# Minibinder design against a glycine reductase complex component

The target is a component of the glycine reductase complex from Halobacteroidaceae, possibly a single domain of it. All structures and outcomes here are computed predictions, and real binding may differ.

Target sequence: MAQYLIVTDNPLVKENVELDINYCESLDEVMITTRDLVHSRYKLITHPLSGSVKPVQSPYKSIILQKIKNNKLNYKSLRIIESAITKVEQFKKNYTDRDYPKEVLKDYQTIDFSLLQSGLEKI

Starting binder, 87 residues: SILLLIQFLLEIIEAAKSNGDNDDFFDRFEKEVEKLKKAAEDDGSDFSKLSDILEKVKKIFSQFVQYVDNPISKAFIRIFKYRIKQL

Here is the predicted structure of the unmutated complex.
Amino acid sequence: MAQYLIVTDNPLVKENVELDINYCESLDEVMITTRDLVHSRYKLITHPLSGSVKPVQSPYKSIILQKIKNNKLNYKSLRIIESAITKVEQFKKNYTDRDYPKEVLKDYQTIDFSLLQSGLEKI
Amino acid sequence: SILLLIQFLLEIIEAAKSNGDNDDFFDRFEKEVEKLKKAAEDDGSDFSKLSDILEKVKKIFSQFVQYVDNPISKAFIRIFKYRIKQL
Repeated sequence: MAQYLIVTDNPLVKENVELDINYCESLDEVMITTRDLVHSRYKLITHPLSGSVKPVQSPYKSIILQKIKNNKLNYKSLRIIESAITKVEQFKKNYTDRDYPKEVLKDYQTIDFSLLQSGLEKI
Repeated sequence: SILLLIQFLLEIIEAAKSNGDNDDFFDRFEKEVEKLKKAAEDDGSDFSKLSDILEKVKKIFSQFVQYVDNPISKAFIRIFKYRIKQL
């Protein structure tokens, strides 16, 4: 049985997905936790910046990882997550913080959950 | 900024293409928005040109909204309306 893990700050994912979840409180925590897991011999199944909505535009991100059988560091995944972290930091410097109404947050949650479901269908 | 709004509109169109039947129809919207993105990238400090670009983005959006009826694209549409109000 393949071991999959989801790293997410989306409460809709937390409430509705049966796979193992590392639940995070922010996008920054999602990115850092994912990087730590890649160092702990996981590989990325989904791209941290792939999909329709860039991280800076959405407060939510869900990433699927898989534990690697041969216990080797996956350098491709490491390059991808490091690049994603850099891009998130660059976008933060260009934006003013914004309060989102609860209904907008729910819409972002719905979109992120839909992207995650598409990723789950392909594993 | 207007570039972020334009990029978000491209993402809405792409989501609609994934859930819709008429890829050729949505491809034309996508092409028009890509032209506006390039224009906004080229004219970044010219307020008159950016104002014109924003009005074109709003027009394309209002035309596009009439053809969307799936829940994911509707979620994107609500977010886009909120972002326009914040400009």

The site combines target loops around Ser50–Lys61 and Tyr95–Pro101 with a helical face running from Val104 to Lys122. The starting binder meets the first loop mainly with helix 1, and lays helix 4 along target Tyr100, Asp107 and Ile111. Each candidate carries binder mutations made on the current lead, the best design so far.

## Gln7 to Met, Phe8 to Gln, Arg78 to Glu, Arg83 to Gln

With these mutations, the binder is predicted to hold the target far less firmly. No reliable complex emerges. Glu78 puts a like charge where arginine paired with target Asp107, and Arg83's hydrogen bonds to target Gln57 and Tyr108 are also at risk.

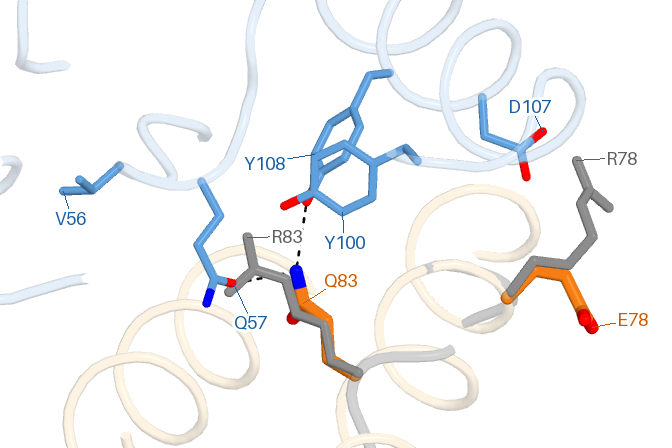
Arg83 to Gln and Arg78 to Glu near target Gln57, Asp107 and Tyr108, with old side chains gray, new ones orange and target residues blue. Only one of the repeated predictions is pictured each time, with dashes for its possible hydrogen bonds; some don't hold up in repeat predictions, and the text doesn't count them.

## Ala75 to Val, Tyr82 to Leu

Following this pair, the target is expected to be bound far worse than by the current lead. The placement is uncertain. Valine may crowd target Asp107 and Ile111, while leucine removes the ring resting on target Tyr100, Pro101 and Val104.

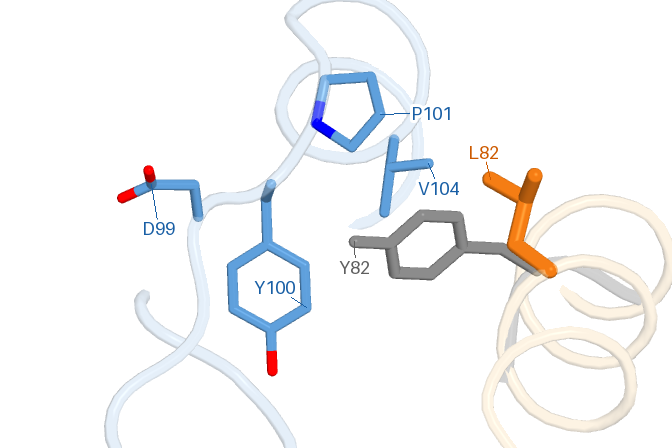
Tyr82 to Leu, overlaid on the earlier pose, near target Tyr100, Pro101 and Val104.

## Ala75 to Ser, Arg83 to Phe

These mutations produce tighter predicted binding. Ser75 keeps alanine's packing and adds a hydrogen bond to target Asp107. Phe83 trades arginine's hydrogen bonds for aromatic contact with target Tyr100, and binder Glu11 gains a salt bridge to target Lys54. Both mutations carry forward.

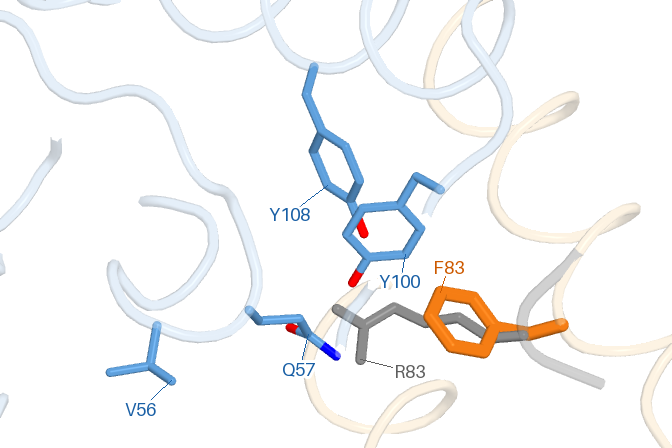
Arg83 to Phe among target Gln57, Tyr100 and Tyr108.

## Glu11 to Gln, Ile79 to Val

This variant is modelled as a far weaker binder than the current lead. It finds no dependable pose. Gln11 lacks the charge that paired with target Lys54, and valine shortens the side chain lying against target Asp107 and Tyr108.

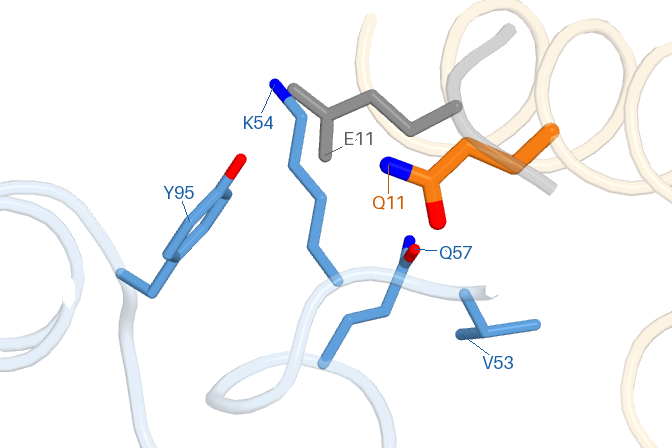
Glu11 to Gln, overlaid on the earlier pose, near target Lys54, Gln57 and Tyr95.

## Phe8 to Trp, Phe83 to Leu

Predicted binding suffers with this pair. Trp8 still hydrogen-bonds to target Gln57 and swaps target Tyr95 for Tyr108. Leu83 loses target Tyr100 and finds no lasting partner, which may be the greater cost.

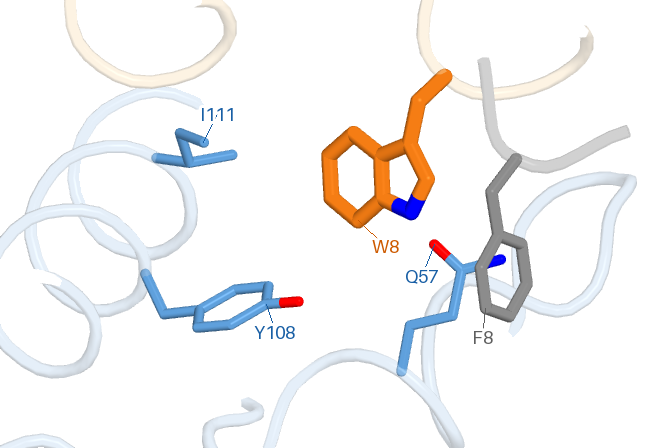
Phe8 to Trp near target Gln57 and Tyr108, with the old binder overlaid on the new pose.

## Glu11 to Trp, Ile12 to Thr, Ile72 to Leu, Phe76 to Trp

With these four, the modelled hold on the target is far looser. No convincing arrangement results. Trp11 cannot form the salt bridge to target Lys54, and Trp76 may be too bulky between target Val53 and Ile111.

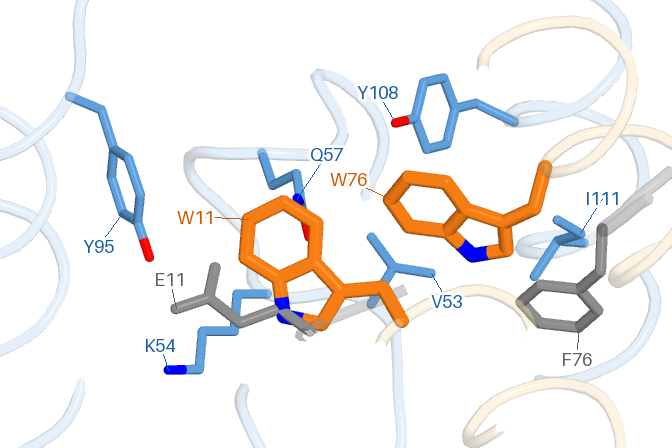
Glu11 to Trp and Phe76 to Trp, overlaid on the earlier pose, near target Val53, Lys54 and Ile111.

## Glu11 to Gln, Phe83 to Tyr

After these mutations, the target is expected to be bound worse than by the current lead. Tyr83 adds hydrogen bonds to target Tyr100 and Tyr108, but the binder shifts. Gln11 touches target Val53 instead of pairing with Lys54, a loss the new bonds may not repay.

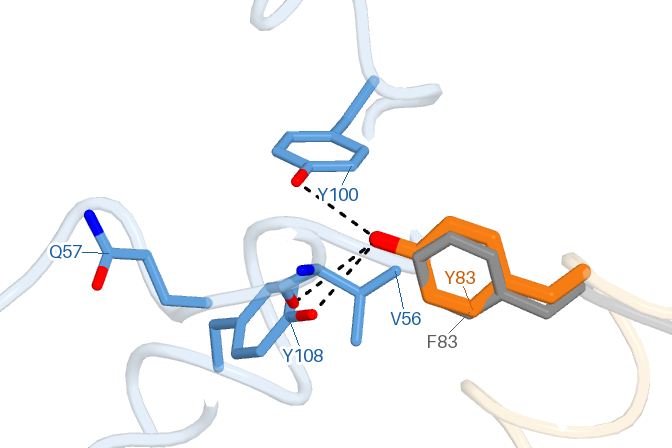
Phe83 to Tyr among target Val56, Tyr100 and Tyr108.

## Ala15 to Leu, Asn19 to Lys, Ser75 to Gln, Arg78 to His

This set leaves predicted binding essentially unaltered. Ser75's hydrogen bond and Arg78's salt bridge to target Asp107 go, but His78 hydrogen-bonds there and Gln75 reaches target Thr110. Leu15 meets target Leu115, while Lys19 only grazes the surface. Gains and losses seem to cancel, and the current lead stays.

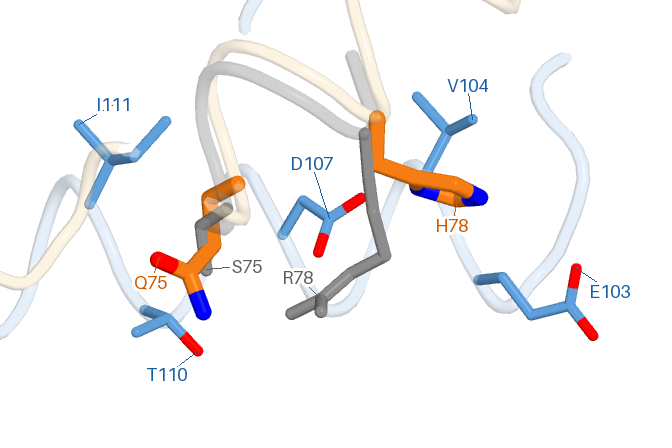
Ser75 to Gln and Arg78 to His near target Val104, Asp107 and Thr110.

## Glu34 to Asp, Tyr82 to Trp

This variant is a stronger predicted binder than the current lead. Position 34, on helix 2, makes no steady target contact in either form. Trp82 covers target Tyr100, Pro101 and Val104 as tyrosine did, so its broader ring is a plausible but unisolated cause. Both mutations carry forward.

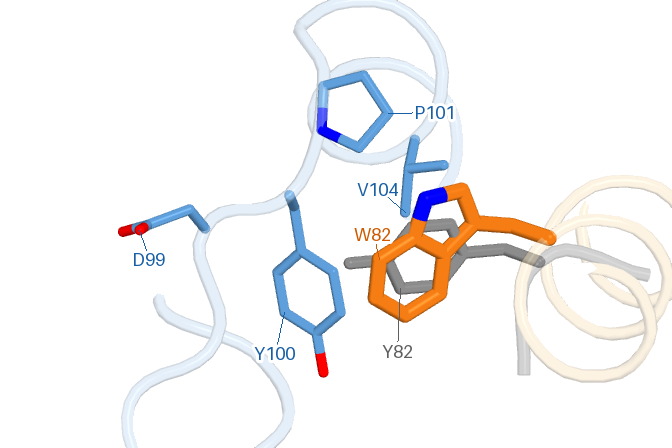
Tyr82 to Trp against target Tyr100, Pro101 and Val104.

## Phe8 to Met, Glu11 to Lys, Arg78 to Gln, Trp82 to Tyr

Computed binding suffers badly here. The binder moves, and both salt bridges, to target Lys54 and Asp107, disappear. Lys11 may be repelled by that lysine. Met8 leaves target Arg98, while Tyr82 keeps the same partners with a smaller ring.

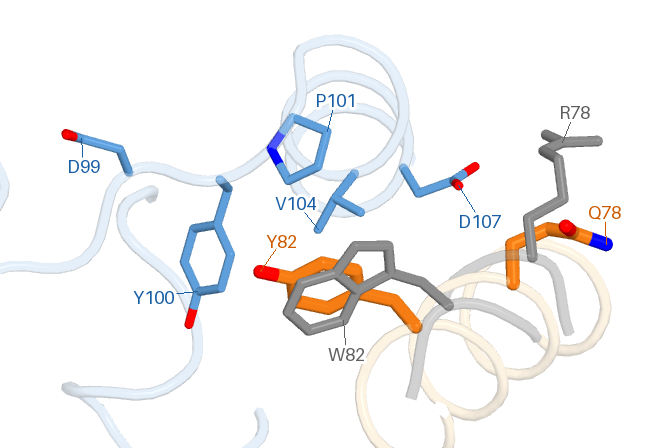
Trp82 to Tyr and Arg78 to Gln near target Tyr100, Val104 and Asp107.

## Ile13 to Val, Ser62 to Ala

With this pair, the binder is predicted to grip less firmly. Neither position steadily touches the target, yet the pose changes and helix 1 loses contacts with target Val53 and Arg98. The effect is presumably indirect, and the contacts do not reveal its cause.

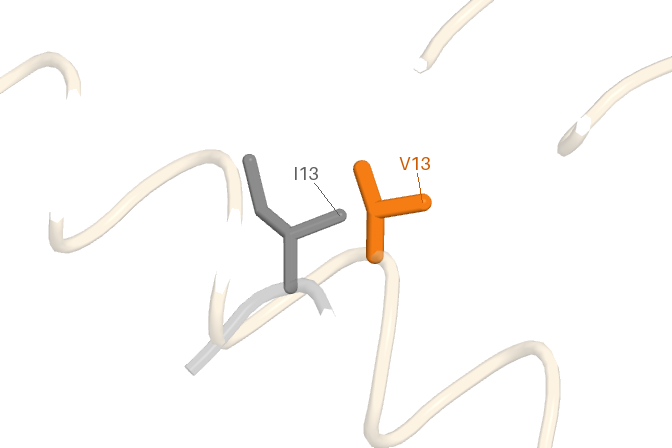
Ile13 to Val, with the old binder overlaid on the new pose and no target residue close enough to draw.

## Arg78 to Phe, Phe83 to Tyr

Following these mutations, the target is expected to be bound far worse than by the current lead. The complex is poorly defined. Phe78 offers target Asp107 neither charge nor hydrogen bond, and Tyr83 adds a hydroxyl beside target Tyr100 that may be unhelpful.

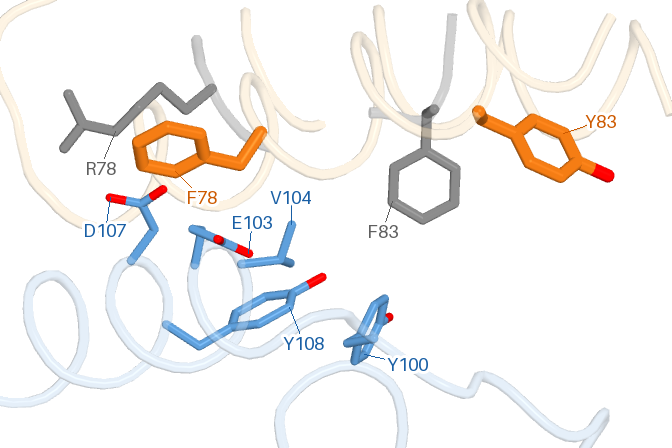
Phe83 to Tyr and Arg78 to Phe, overlaid on the earlier pose, near target Tyr100 and Asp107.

## Leu4 to Phe, Phe8 to Ser, Ser75 to Gly, Arg78 to Lys

These mutations yield much weaker predicted binding. No pose is trustworthy. Ser8 removes the ring against target Arg98, and Gly75 removes a hydrogen bond to target Asp107 and may loosen helix 4. Keeping a positive charge at 78 does not rescue the combination.

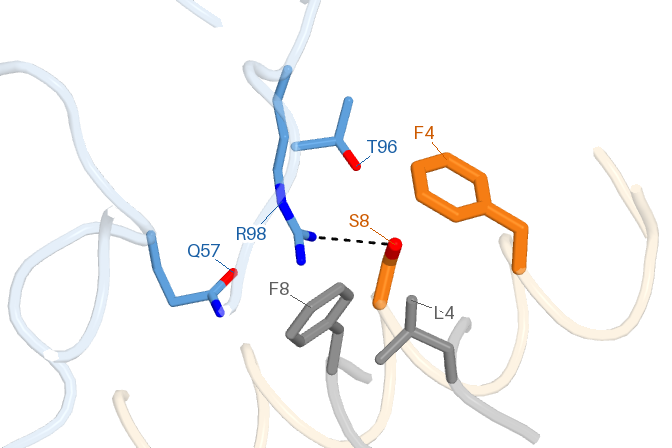
Phe8 to Ser and Leu4 to Phe near target Gln57 and Arg98.

## Phe8 to Asn, Ile79 to Val

This variant is computed to be a far weaker binder than the current lead. Its position on the target is unresolved. Both mutations shrink hydrophobic side chains, probably thinning the packing against target Arg98 and Tyr108.

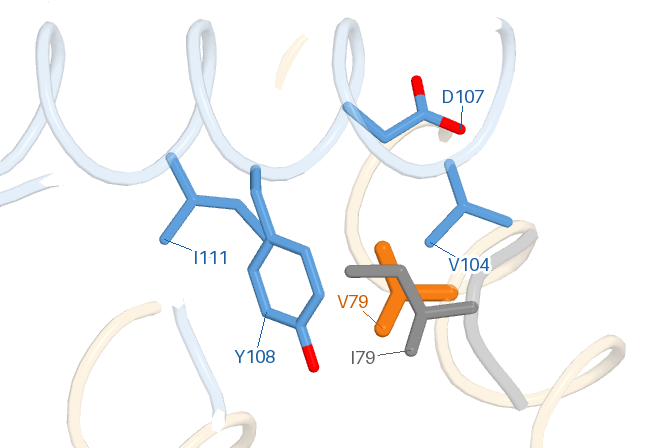
Ile79 to Val near target Val104, Asp107 and Tyr108.

## Leu4 to Met, Ile12 to Ala, Ala15 to Asp, Phe76 to Tyr

Predicted binding improves with these four. Met4 touches only lightly, Ala12 gives up faint contacts, Asp15 moves from target Ser52 and Val53 to Leu115, and Tyr76 retains target Ile111. The benefit may lie in the shifted pose: binder Gln7 now meets target Pro55 and Gln57, Phe8 meets target Tyr108, and Glu11 hydrogen-bonds to the target backbone at Gln57 and Ser58. All four carry forward.

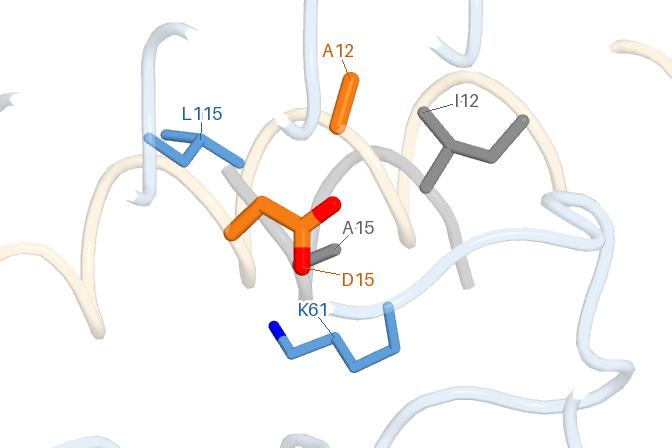
Ala15 to Asp and Ile12 to Ala near target Lys61 and Leu115, with the old binder overlaid on the new pose.

## Gln7 to Tyr, Phe8 to Tyr, Glu11 to Gln, Asn19 to Tyr

With these mutations, the modelled grip is less firm. Tyr7 and Gln11 lose hydrogen bonds to the target backbone at Lys54, Gln57 and Ser58, and Tyr8 only brushes target Tyr108. Tyr19's added contact with target Ser118 apparently cannot compensate.

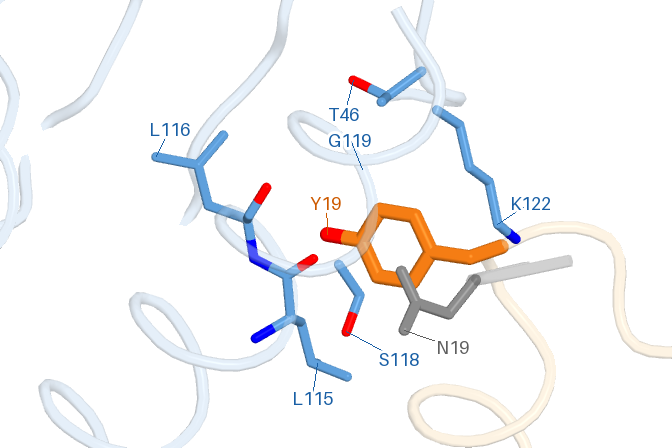
Asn19 to Tyr near target Leu115, Ser118 and Lys122.

## Gln7 to Glu, Tyr76 to Leu, Trp82 to Asp, Phe83 to Met

After this set, the target is expected to be bound far worse than by the current lead. No credible complex forms. Helix 4 loses three aromatic rings, and Asp82 brings a charge to the largely nonpolar patch of target Tyr100, Pro101 and Val104.

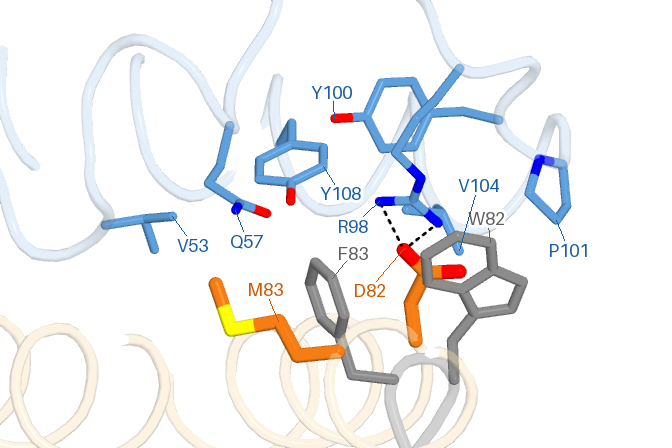
Trp82 to Asp and Phe83 to Met near target Tyr100, Pro101 and Val104.

## Glu14 to Gln, Lys38 to Asn, Pro71 to Ile, Ile72 to Met

These mutations give tighter computed binding. Gln14 trades a hydrogen bond with target Ser52 for a backbone one with Ser50, which binder Asp15 now also bonds to. Met72 moves from target Ile111 to Leu115 while keeping Ser114. Ile71 skims the target and Asn38 makes no steady contact. The credit cannot be divided, and all four carry forward.

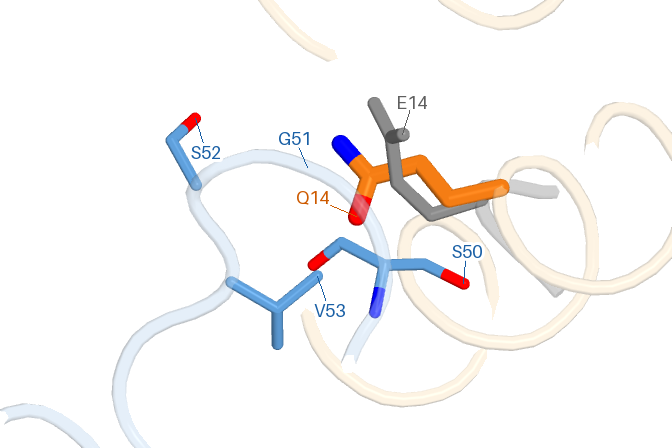
Glu14 to Gln beside target Ser50, Gly51 and Ser52.

## Met72 to Leu, Phe83 to Met

This variant is a weaker predicted binder than the current lead. Leu72 falls back from target Leu115 to Ile111, and Met83 loses target Tyr100. Reach at 72 and a ring at 83 may both matter.

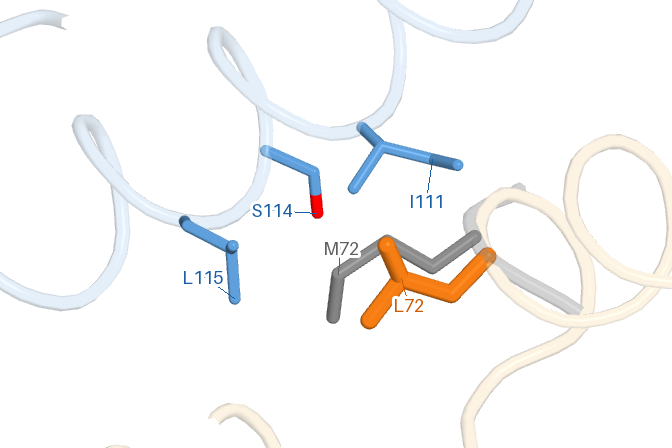
Met72 to Leu near target Ile111, Ser114 and Leu115.

## The final design

The best design is the candidate that introduced Gln14, Asn38, Ile71 and Met72. It is predicted to bind far better than the starting binder, with a confidently modelled interface.

Final sequence: SILMLIQFLLEAIQDAKSNGDNDDFFDRFEKEVDKLKNAAEDDGSDFSKLSDILEKVKKIFSQFVQYVDNIMSKSYIRIFKWFIKQL

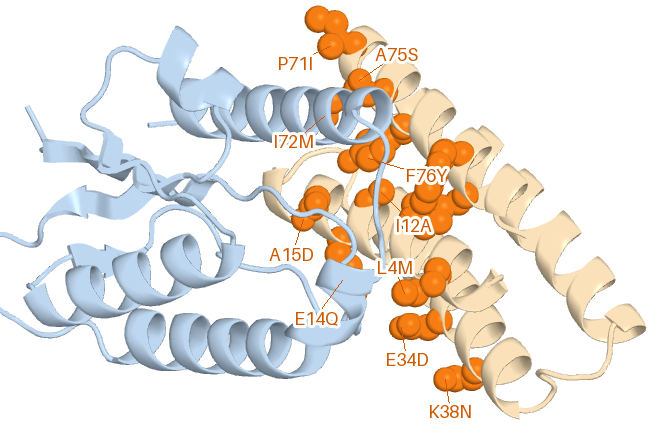
The final complex, with the target pale blue, the binder pale orange and side chains that differ from the start as orange spheres.

## What the target wants from a binder

Mutations always came in groups, so preferences at single positions are inferences.

On binder helix 4, the predictions favor Trp82 over target Tyr100, Pro101 and Val104, with Phe83 also against Tyr100. Target Asp107 suits polar partners: Ser75 for a hydrogen bond and Arg78 for a salt bridge, although a candidate with Gln75 and His78 holds level. Binder Ile79, Tyr76 and Met72 cover the largely hydrophobic stretch through target Tyr108, Ile111 and Leu115.

On binder helix 1, they favor hydrogen-bonding side chains along the target's Ser50–Ser58 loop, notably Gln7, Glu11 and Asp15, with Phe8 against target Tyr108. Every candidate replacing Phe8, Glu11 or Phe83 fares worse.

The predictions argue against shortening binder Ile79, removing the ring at 82, or placing an acidic or nonpolar residue at 78. Even conservative mutations outside the interface can shift the modelled pose.